The target is a DapH/DapD/GlmU-related protein from Bacteroidaceae.

Target sequence: MIWHKRSSSAYIKYLRKKGIHIGEHCIIRAPRTARIDVSRPSLVTIGNNVDMNMNFQILTHDWASLVFRTKYNDFVNSSGHVTIGNNIYFGTNVVVLKGVTIGDNCVIGACSLVTKNIPANSVAAGVPCRGDMLNR

Starting minibinder: GFKKVMKELVNKKLTKKELVAIFVQEFLKFPREGEFDAFESDALGADVFAVLLEVASVENLDEKKRKKFFEKMLKVLEKHAELKKSQ

In silico complex, binder last:
């Protein structure tokens, strides 16, 4: 059923009904392409003024972390939560993994895989996504 | 709009992080108010990302560079406003 993905506002209402916190002034520009995990909605928080473009994904899956937890303890550095702050632009094809916190006022470049926290006021991109890819 | 923000802030001693925050906040208003589709948003976002990357990469952010970055961002927003209107 894709009725709840007919528009950005309909999809956001659906996500809120499932229990995901989503602040004001957010947009999911291509909701039919979006994959935001609603199986554990309390694990996902999205702040205000977040612009999410085509193929935006939040993955809260535990499969890889379960396989590695007993042997390596810290290979997957996630507790499951995804916390996205305020005033953020996500380009097309961005994937945010569990355990990630993204601070306020960030631009995340297209085709980025966000595996680690992104500090506030960052310009970040890549696989894996880095805010310091042109470090000075 | 952005011209007003620029007039108010261009002469202030803003840090790199403060410039990024201001530019991100002002940029995000733009495609929402202009009702940009996904392709238009991506095109704008790519140009905005390039300016922000220059800001993040500068070693010494002085008054001349701050003014240059404000001018670059304004030109990006004006370019995309004009492209949207021409449709």
């Amino acid at each position: 059923m894709i009725w709840h993905k007919r528009s950005s506002s309909a999809y956001i209402k659906y996500l809120r009904k499932k229990g995901i916190h989503i602040g004001e002034h957010c947009i999911i520009r291509a909701p039919r392409t979006a994959r935001i995990d609603v199986s554990r909605p309390s694990l996902v928080t999205i702040g205000n003024n977040v612009d999410m473009n085509m193929n935006f994904q939040i993955l809260t899956h535990d499969w890889a972390s379960l396989v590695f937890r007993t042997k390596y303890n810290d290979f997957v550095n996630s507790s499951g939560h995804v916390t996205i702050g305020n005033n953020i632009y996500f380009g097309t094809n961005v994937v945010v993994l569990k355990g990630v916190t993204i601070g306020d006022n960030c631009v995340i470049g297209a085709c980025s895989l966000v595996t680690k926290n992104i500090p506030a006021n960052s310009v970040a991109a890549g696989v894996p996504c880095r805010g310091d890819m042109l470090n000075r | 709009g952005f011209k007003k923000v620029m007039k108010e802030l261009v002469n202030k001693k803003l840090t790199k992080k403060e410039l990024v925050a201001i530019f991100v906040q002002e940029f995000l208003k733009f495609p929402r108010e202009g009702e940009f589709d996904a392709f238009e948003s991506d095109a704008l976002g790519a140009d905005v990302f390039a300016v922000l990357l220059e800001v993040a990469s500068v070693e010494n952010l002085d008054e001349k560079k701050r003014k240059k970055f404000f001018e670059k961002m304004l030109k990006v927003l004006e370019k995309h406003a004009e492209l949207k209107k021409s449709q």

All structures and binding effects here are computed rather than measured, and may be mistaken.

## Mutant 1

Problem: Binder F27 rests against target Y89, and binder R32 hydrogen-bonds to target N49 and the H25 backbone. Does the F27M/R32K mutant hold on as well as the start?

Solution: Yes, about as well in the prediction, and the start is retained. M27 still meets target Y89, while K32 only grazes target I27 and R29, suggesting that the arginine's hydrogen bonds are dispensable.

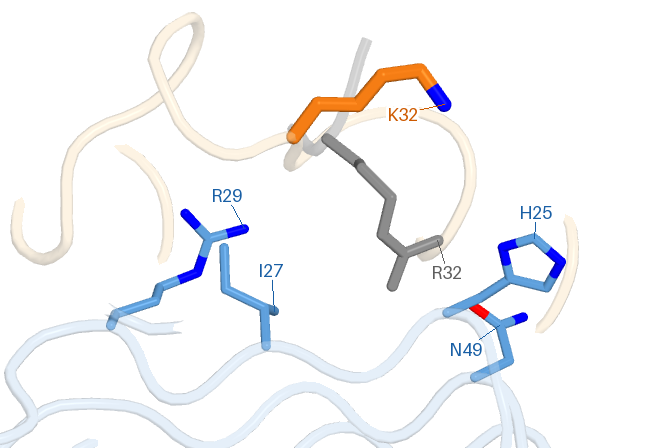
R32K near target H25, I27, R29 and N49, with the old side chain gray, the new one orange and target residues blue. Each close-up shows one of several predicted models, with close polar atoms joined by dashes; the description keeps to bonds found in a majority of the models.

## Mutant 2

Problem: Binder V20 lies against target N121 and V123. Does V20I leave binding intact?

Solution: Yes, and predicted binding improves, making this the best design so far. I20 touches the same residues, and its extra carbon may fill the space more snugly.

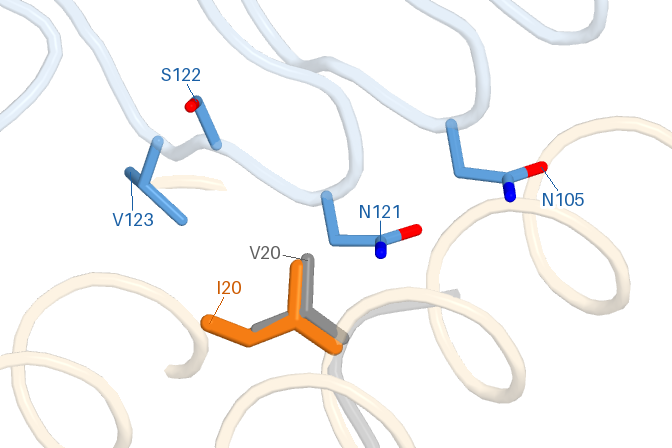
V20I beside target N105, N121, S122 and V123.

## Mutant 3

Problem: Binder K17 touches target N121, and binder A21 touches target N105. Evaluate the effect of K17R/A21E on affinity.

Solution: Predicted affinity falls sharply. Both new side chains merely skim the target, and binder I20 loses target N121. Glutamate may be too bulky or too costly to bury here, though neither mutation is tested alone.

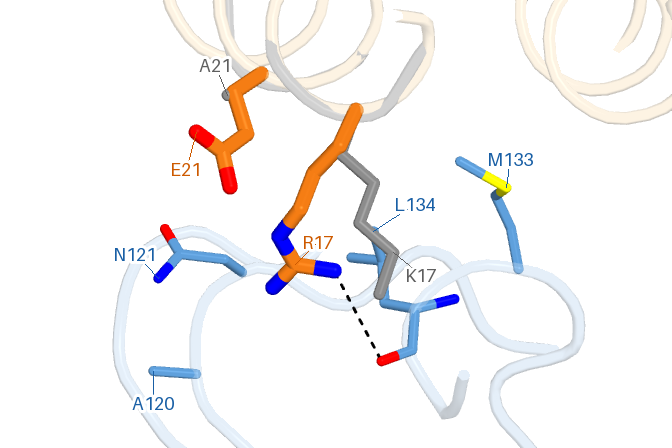
K17R and A21E near target A120, N121, M133 and L134, with the old binder laid onto the new pose.

## Mutant 4

Problem: Binder A21, F27 and L53 contact target N105, Y89 and M133 respectively, and binder L52 contacts target V107 and V123. Does A21Q/F27R/L52F/L53F improve complementarity?

Solution: No, modelled binding is much worse. The binder shifts, with F52 losing steady contact and F53 reaching target V123. Q21 makes a backbone hydrogen bond with target N105, and R27 forms a salt bridge with target D51 but approaches the positive R29. Disturbed packing and repulsion may outweigh the new bonds.

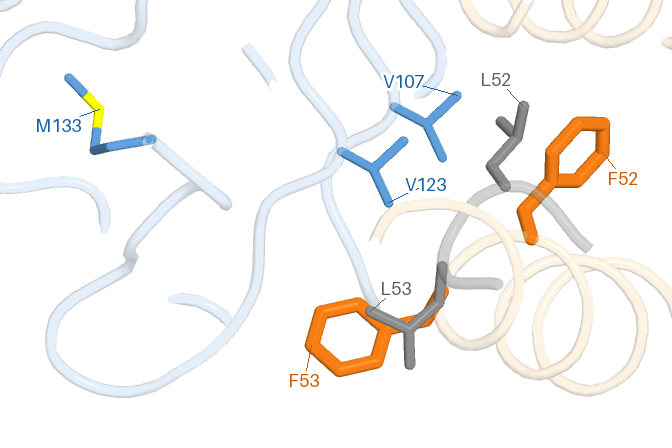
L52F and L53F with target V107, V123 and M133.

## Mutant 5

Problem: Binder D37, in a loop, brushes target R29, while binder L52 covers target V107 and V123. Does D37H/L52V weaken or strengthen binding?

Solution: It greatly weakens predicted binding, and no reliable pose emerges. Valine may be too short to reach the target's valines, although D37H could also contribute.

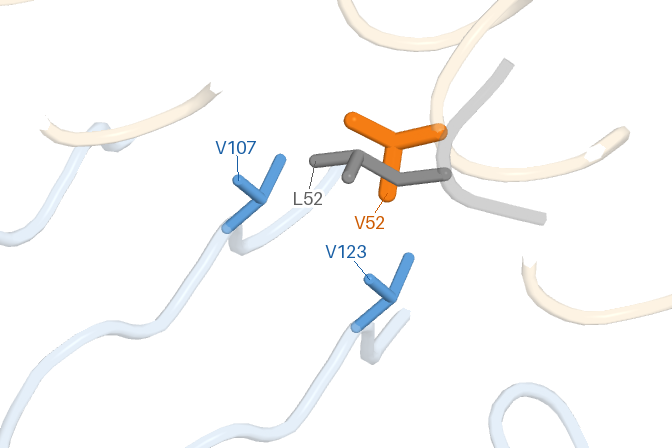
L52V with target V107 and V123.

## Mutant 6

Problem: Binder K17 touches target N121, and binder L28 nestles among target N49, N87, I88 and Y89. Binder Q25 and D42 hydrogen-bond to target N105 and T92 respectively. Does the K17H/Q25H/L28Y/D42S mutant hold on as well as before?

Solution: No, it is predicted to hold far less well, and its placement is uncertain. Tyrosine may crowd the leucine's niche, and the hydrogen bonds may be lost.

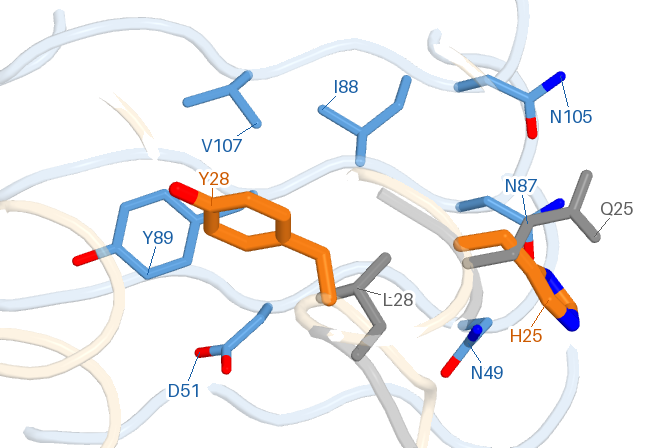
L28Y and Q25H laid onto the earlier pose, near target N49, N87, I88, Y89 and N105.

## Mutant 7

Problem: Binder A21 touches target N105, and binder F49 covers target V107, G109, V123 and A125. Hydrogen bonds join binder R32 to target H25 and N49, and binder D42 to target T92. Does A21G/R32S/D42E/F49Y leave binding intact?

Solution: Yes, computed binding is essentially untouched, and the mutations are not kept. G21 and S32 make little contact, Y49 covers the same patch, and E42 hydrogen-bonds to target Y89 and T92. Gains may offset losses.

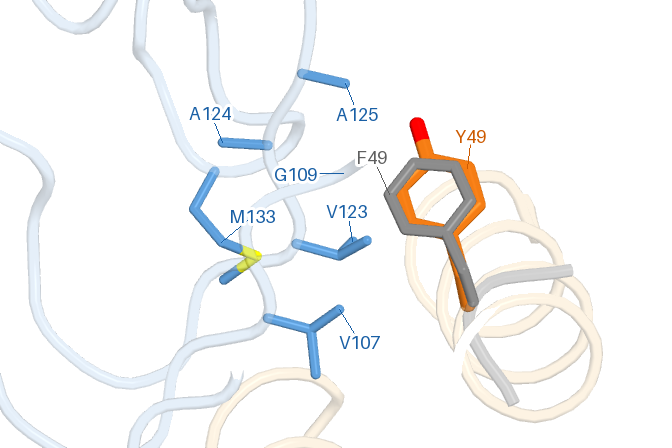
F49Y with target V107, G109, V123 and A125.

## Mutant 8

Problem: Binder S86, in helix 4, has no lasting target contact. Does S86Q improve complementarity?

Solution: No, predicted binding is about the same, so serine stays. Q86 also makes no lasting contact, probably because it lies too far from the target.

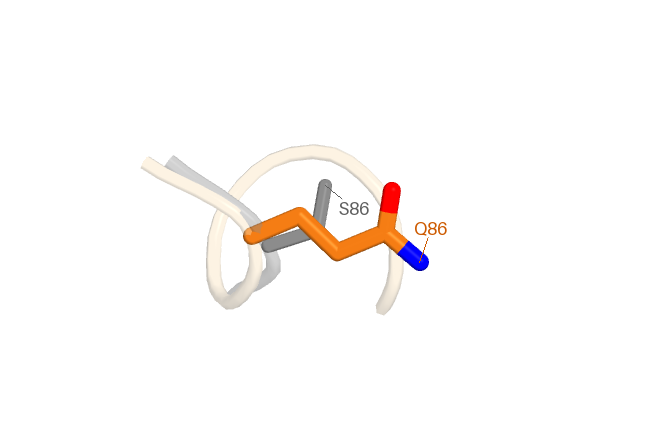
S86Q, with no target residue close enough to draw.

## Mutant 9

Problem: Binder S41 hydrogen-bonds to target R29 and N53 and has a backbone bond with Y89. Binder A56 grazes target L134. Does S41K/A56K weaken or strengthen binding?

Solution: It weakens modelled binding severely. K41 forms a salt bridge with target D51 but sits near the positive R29, which loses its backbone bond with binder F36. K56 finds no stable partner. Repulsion and lost hydrogen bonds are plausible causes.

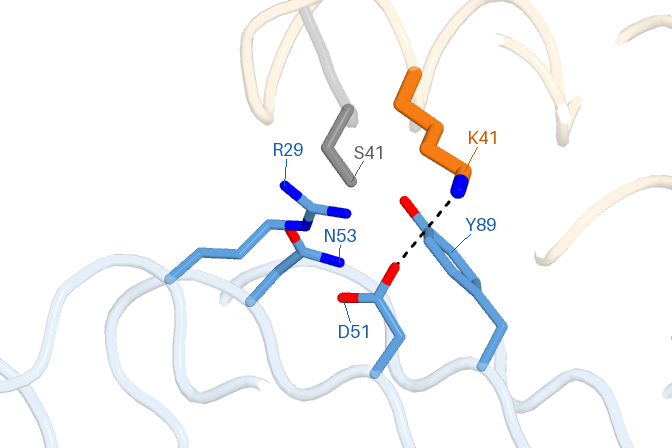
S41K among target R29, D51, N53 and Y89.

## Mutant 10

Problem: Binder K17 meets target N121, and binder F49 lies across target V107, G109, V123 and A125. Evaluate the effect of K17L/F49W on affinity.

Solution: Expected affinity drops steeply, with no dependable pose. Tryptophan may be too broad for a patch that accepts phenylalanine or tyrosine, but K17L could share the blame.

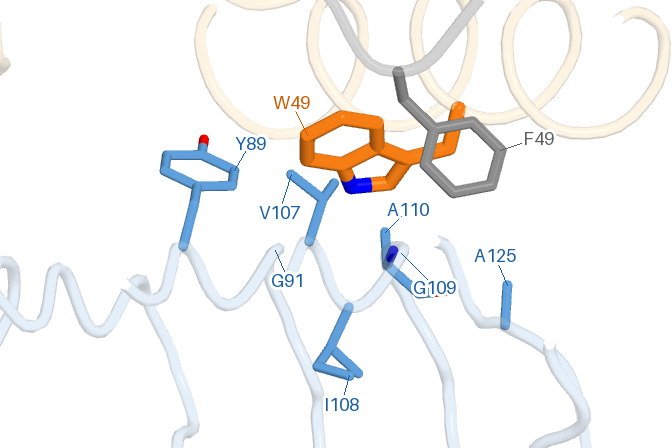
F49W near target Y89, V107, G109 and A125.

## Mutant 11

Problem: Binder L52, in helix 3, sits against target V107 and V123. Does L52Y improve complementarity?

Solution: No, this mutation alone makes predicted binding far worse, and the binder cannot be placed reliably. Together with the phenylalanine and valine mutants, this suggests that the site prefers leucine's size and shape.

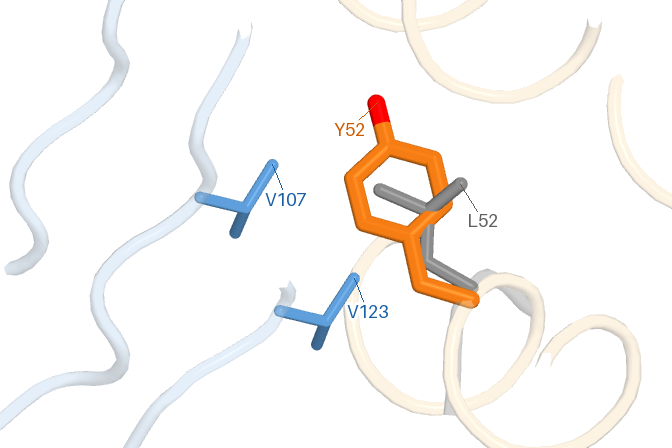
L52Y with target V107 and V123.

## Mutant 12

Problem: Binder K16 and A56 brush target L134, binder S41 bonds with target R29, N53 and Y89, and binder F49 covers the patch around target G109. Does K16E/S41F/F49L/A56V weaken or strengthen binding?

Solution: It weakens predicted binding. F41 leans on target R29, D51 and Y89 without hydrogen bonds, and L49 scarcely reaches its patch. E16 grazes target R136. V56 gains target V123 and M133, apparently too little to compensate.

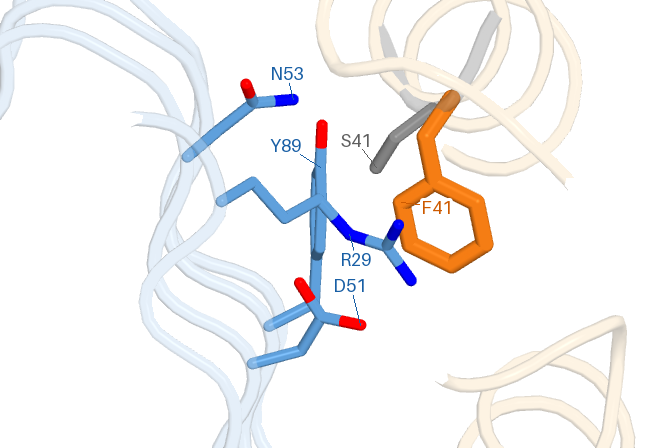
S41F among target R29, D51, N53 and Y89.

## Mutant 13

Problem: Binder V24 contacts target N105, C106 and V107, while binder F39 has no regular target partner. Does the V24T/F39E mutant hold on as well as before?

Solution: Yes, and even better by prediction, so both mutations join V20I in the best design so far. T24 keeps target N105 and V107, E39 stays unengaged, and binder I20 trades target V123 for S122. These contacts do not readily explain the gain.

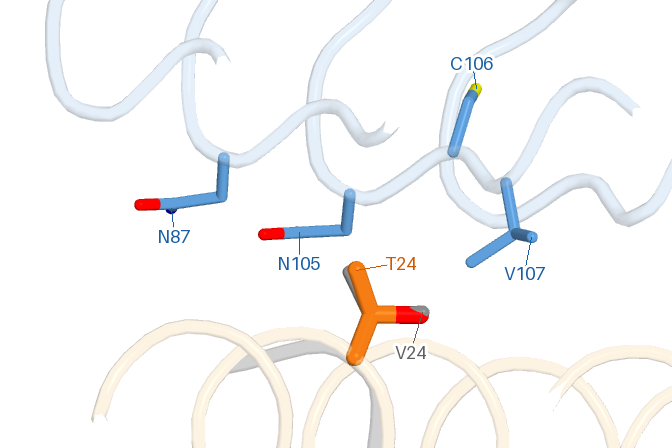
V24T beside target N87, N105, C106 and V107.

## Mutant 14

Problem: Binder F36 has a backbone hydrogen bond with target R29, binder A56 skims target V123, and binder N11 and F69 lack steady target contacts. Does N11K/F36L/A56K/F69L leave binding intact?

Solution: Yes, and computed binding improves, so all four are carried forward. L36 keeps the backbone bond, while K11 and L69 remain unengaged. K56 rests on target V123 and makes a backbone hydrogen bond with N135. Binder A38 and L53 gain target N53 and V123 respectively. The broader interface may help, but A56K also appears in mutant 9, so any benefit probably depends on context.

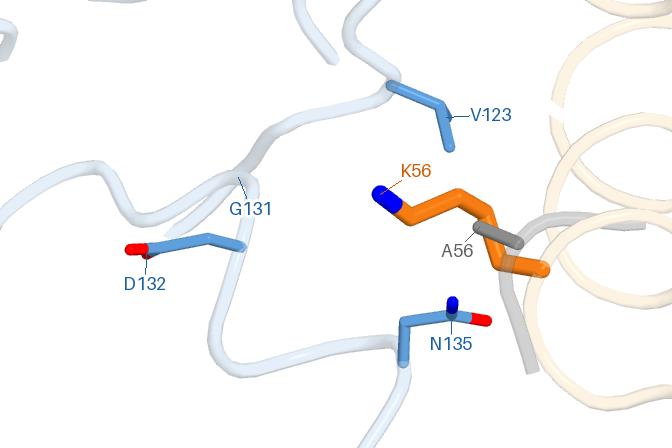
A56K near target V123, G131, D132 and N135.

## Mutant 15

Problem: Binder L53 touches target V123 and L134, and binder K56 engages target V123 and N135. Evaluate the effect of L53R/K56M on affinity.

Solution: Predicted affinity decreases greatly. R53 has no stable contact, and M56 keeps target V123 but loses the N135 bond. Arginine's charge probably suits this hydrophobic patch poorly, though either mutation could matter.

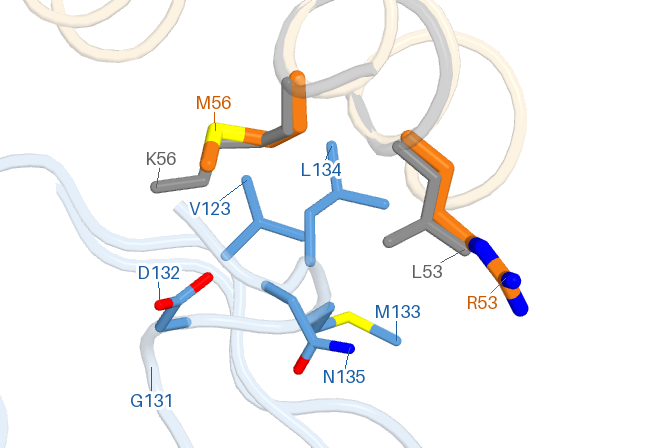
L53R and K56M near target V123, M133, L134 and N135.

## Mutant 16

Problem: Binder F27 meets target Y89 and V107, and binder L28 sits among target N49, N87, I88 and Y89. Binder R32 bonds to the target's H25 backbone, and binder D37 grazes target R29. Does F27L/L28D/R32E/D37E improve complementarity?

Solution: No, modelled binding is far worse, with no trustworthy pose. Burying aspartate in the leucine's niche may be costly, but its effect is not isolated.

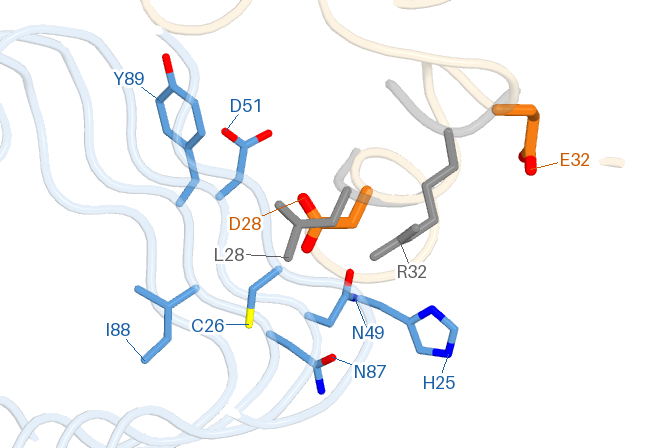
L28D and R32E laid onto the earlier pose, near target H25, N49, D51, N87 and Y89.

## What the predictions favor

The overall best is mutant 14, predicted to bind far better than the start. It carries N11K, V20I, V24T, F36L, F39E, A56K and F69L.

Final sequence: GFKKVMKELVKKKLTKKELIAIFTQEFLKFPREGELDAEESDALGADVFAVLLEVKSVENLDEKKRKKLFEKMLKVLEKHAELKKSQ

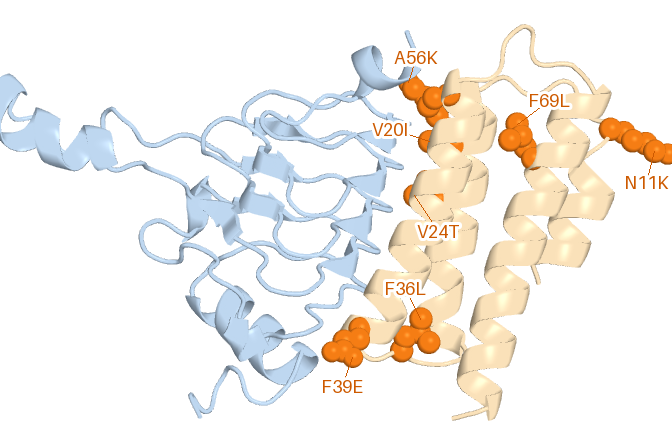
The final complex, with the target pale blue, the binder pale orange and side chains that differ from the start as orange spheres.

Binder helices 2 and 3 carry most of the interface. On helix 2, the predictions favor isoleucine at 20 against target N121, the only gain traced to a single mutation. They also favor a small residue at 21, T24 and Q25 beside target N105, and L28 against target I88 and Y89. Binder positions 27 and 32 tolerate some change.

On helix 3, they favor serine at 41 near target R29 and an acidic residue at 42 to bond with target T92. The hydrophobic surface around target V107 and V123 suits a single aromatic ring at 49, leucines at 52 and 53 and, in the final setting, lysine at 56.

The clearest mutation to avoid is L52Y. With less certainty, because they come in combinations, the predictions also disfavor replacing binder K17, enlarging position 21, 28 or 41, placing charge at 28 or 53, and using tryptophan or leucine at 49.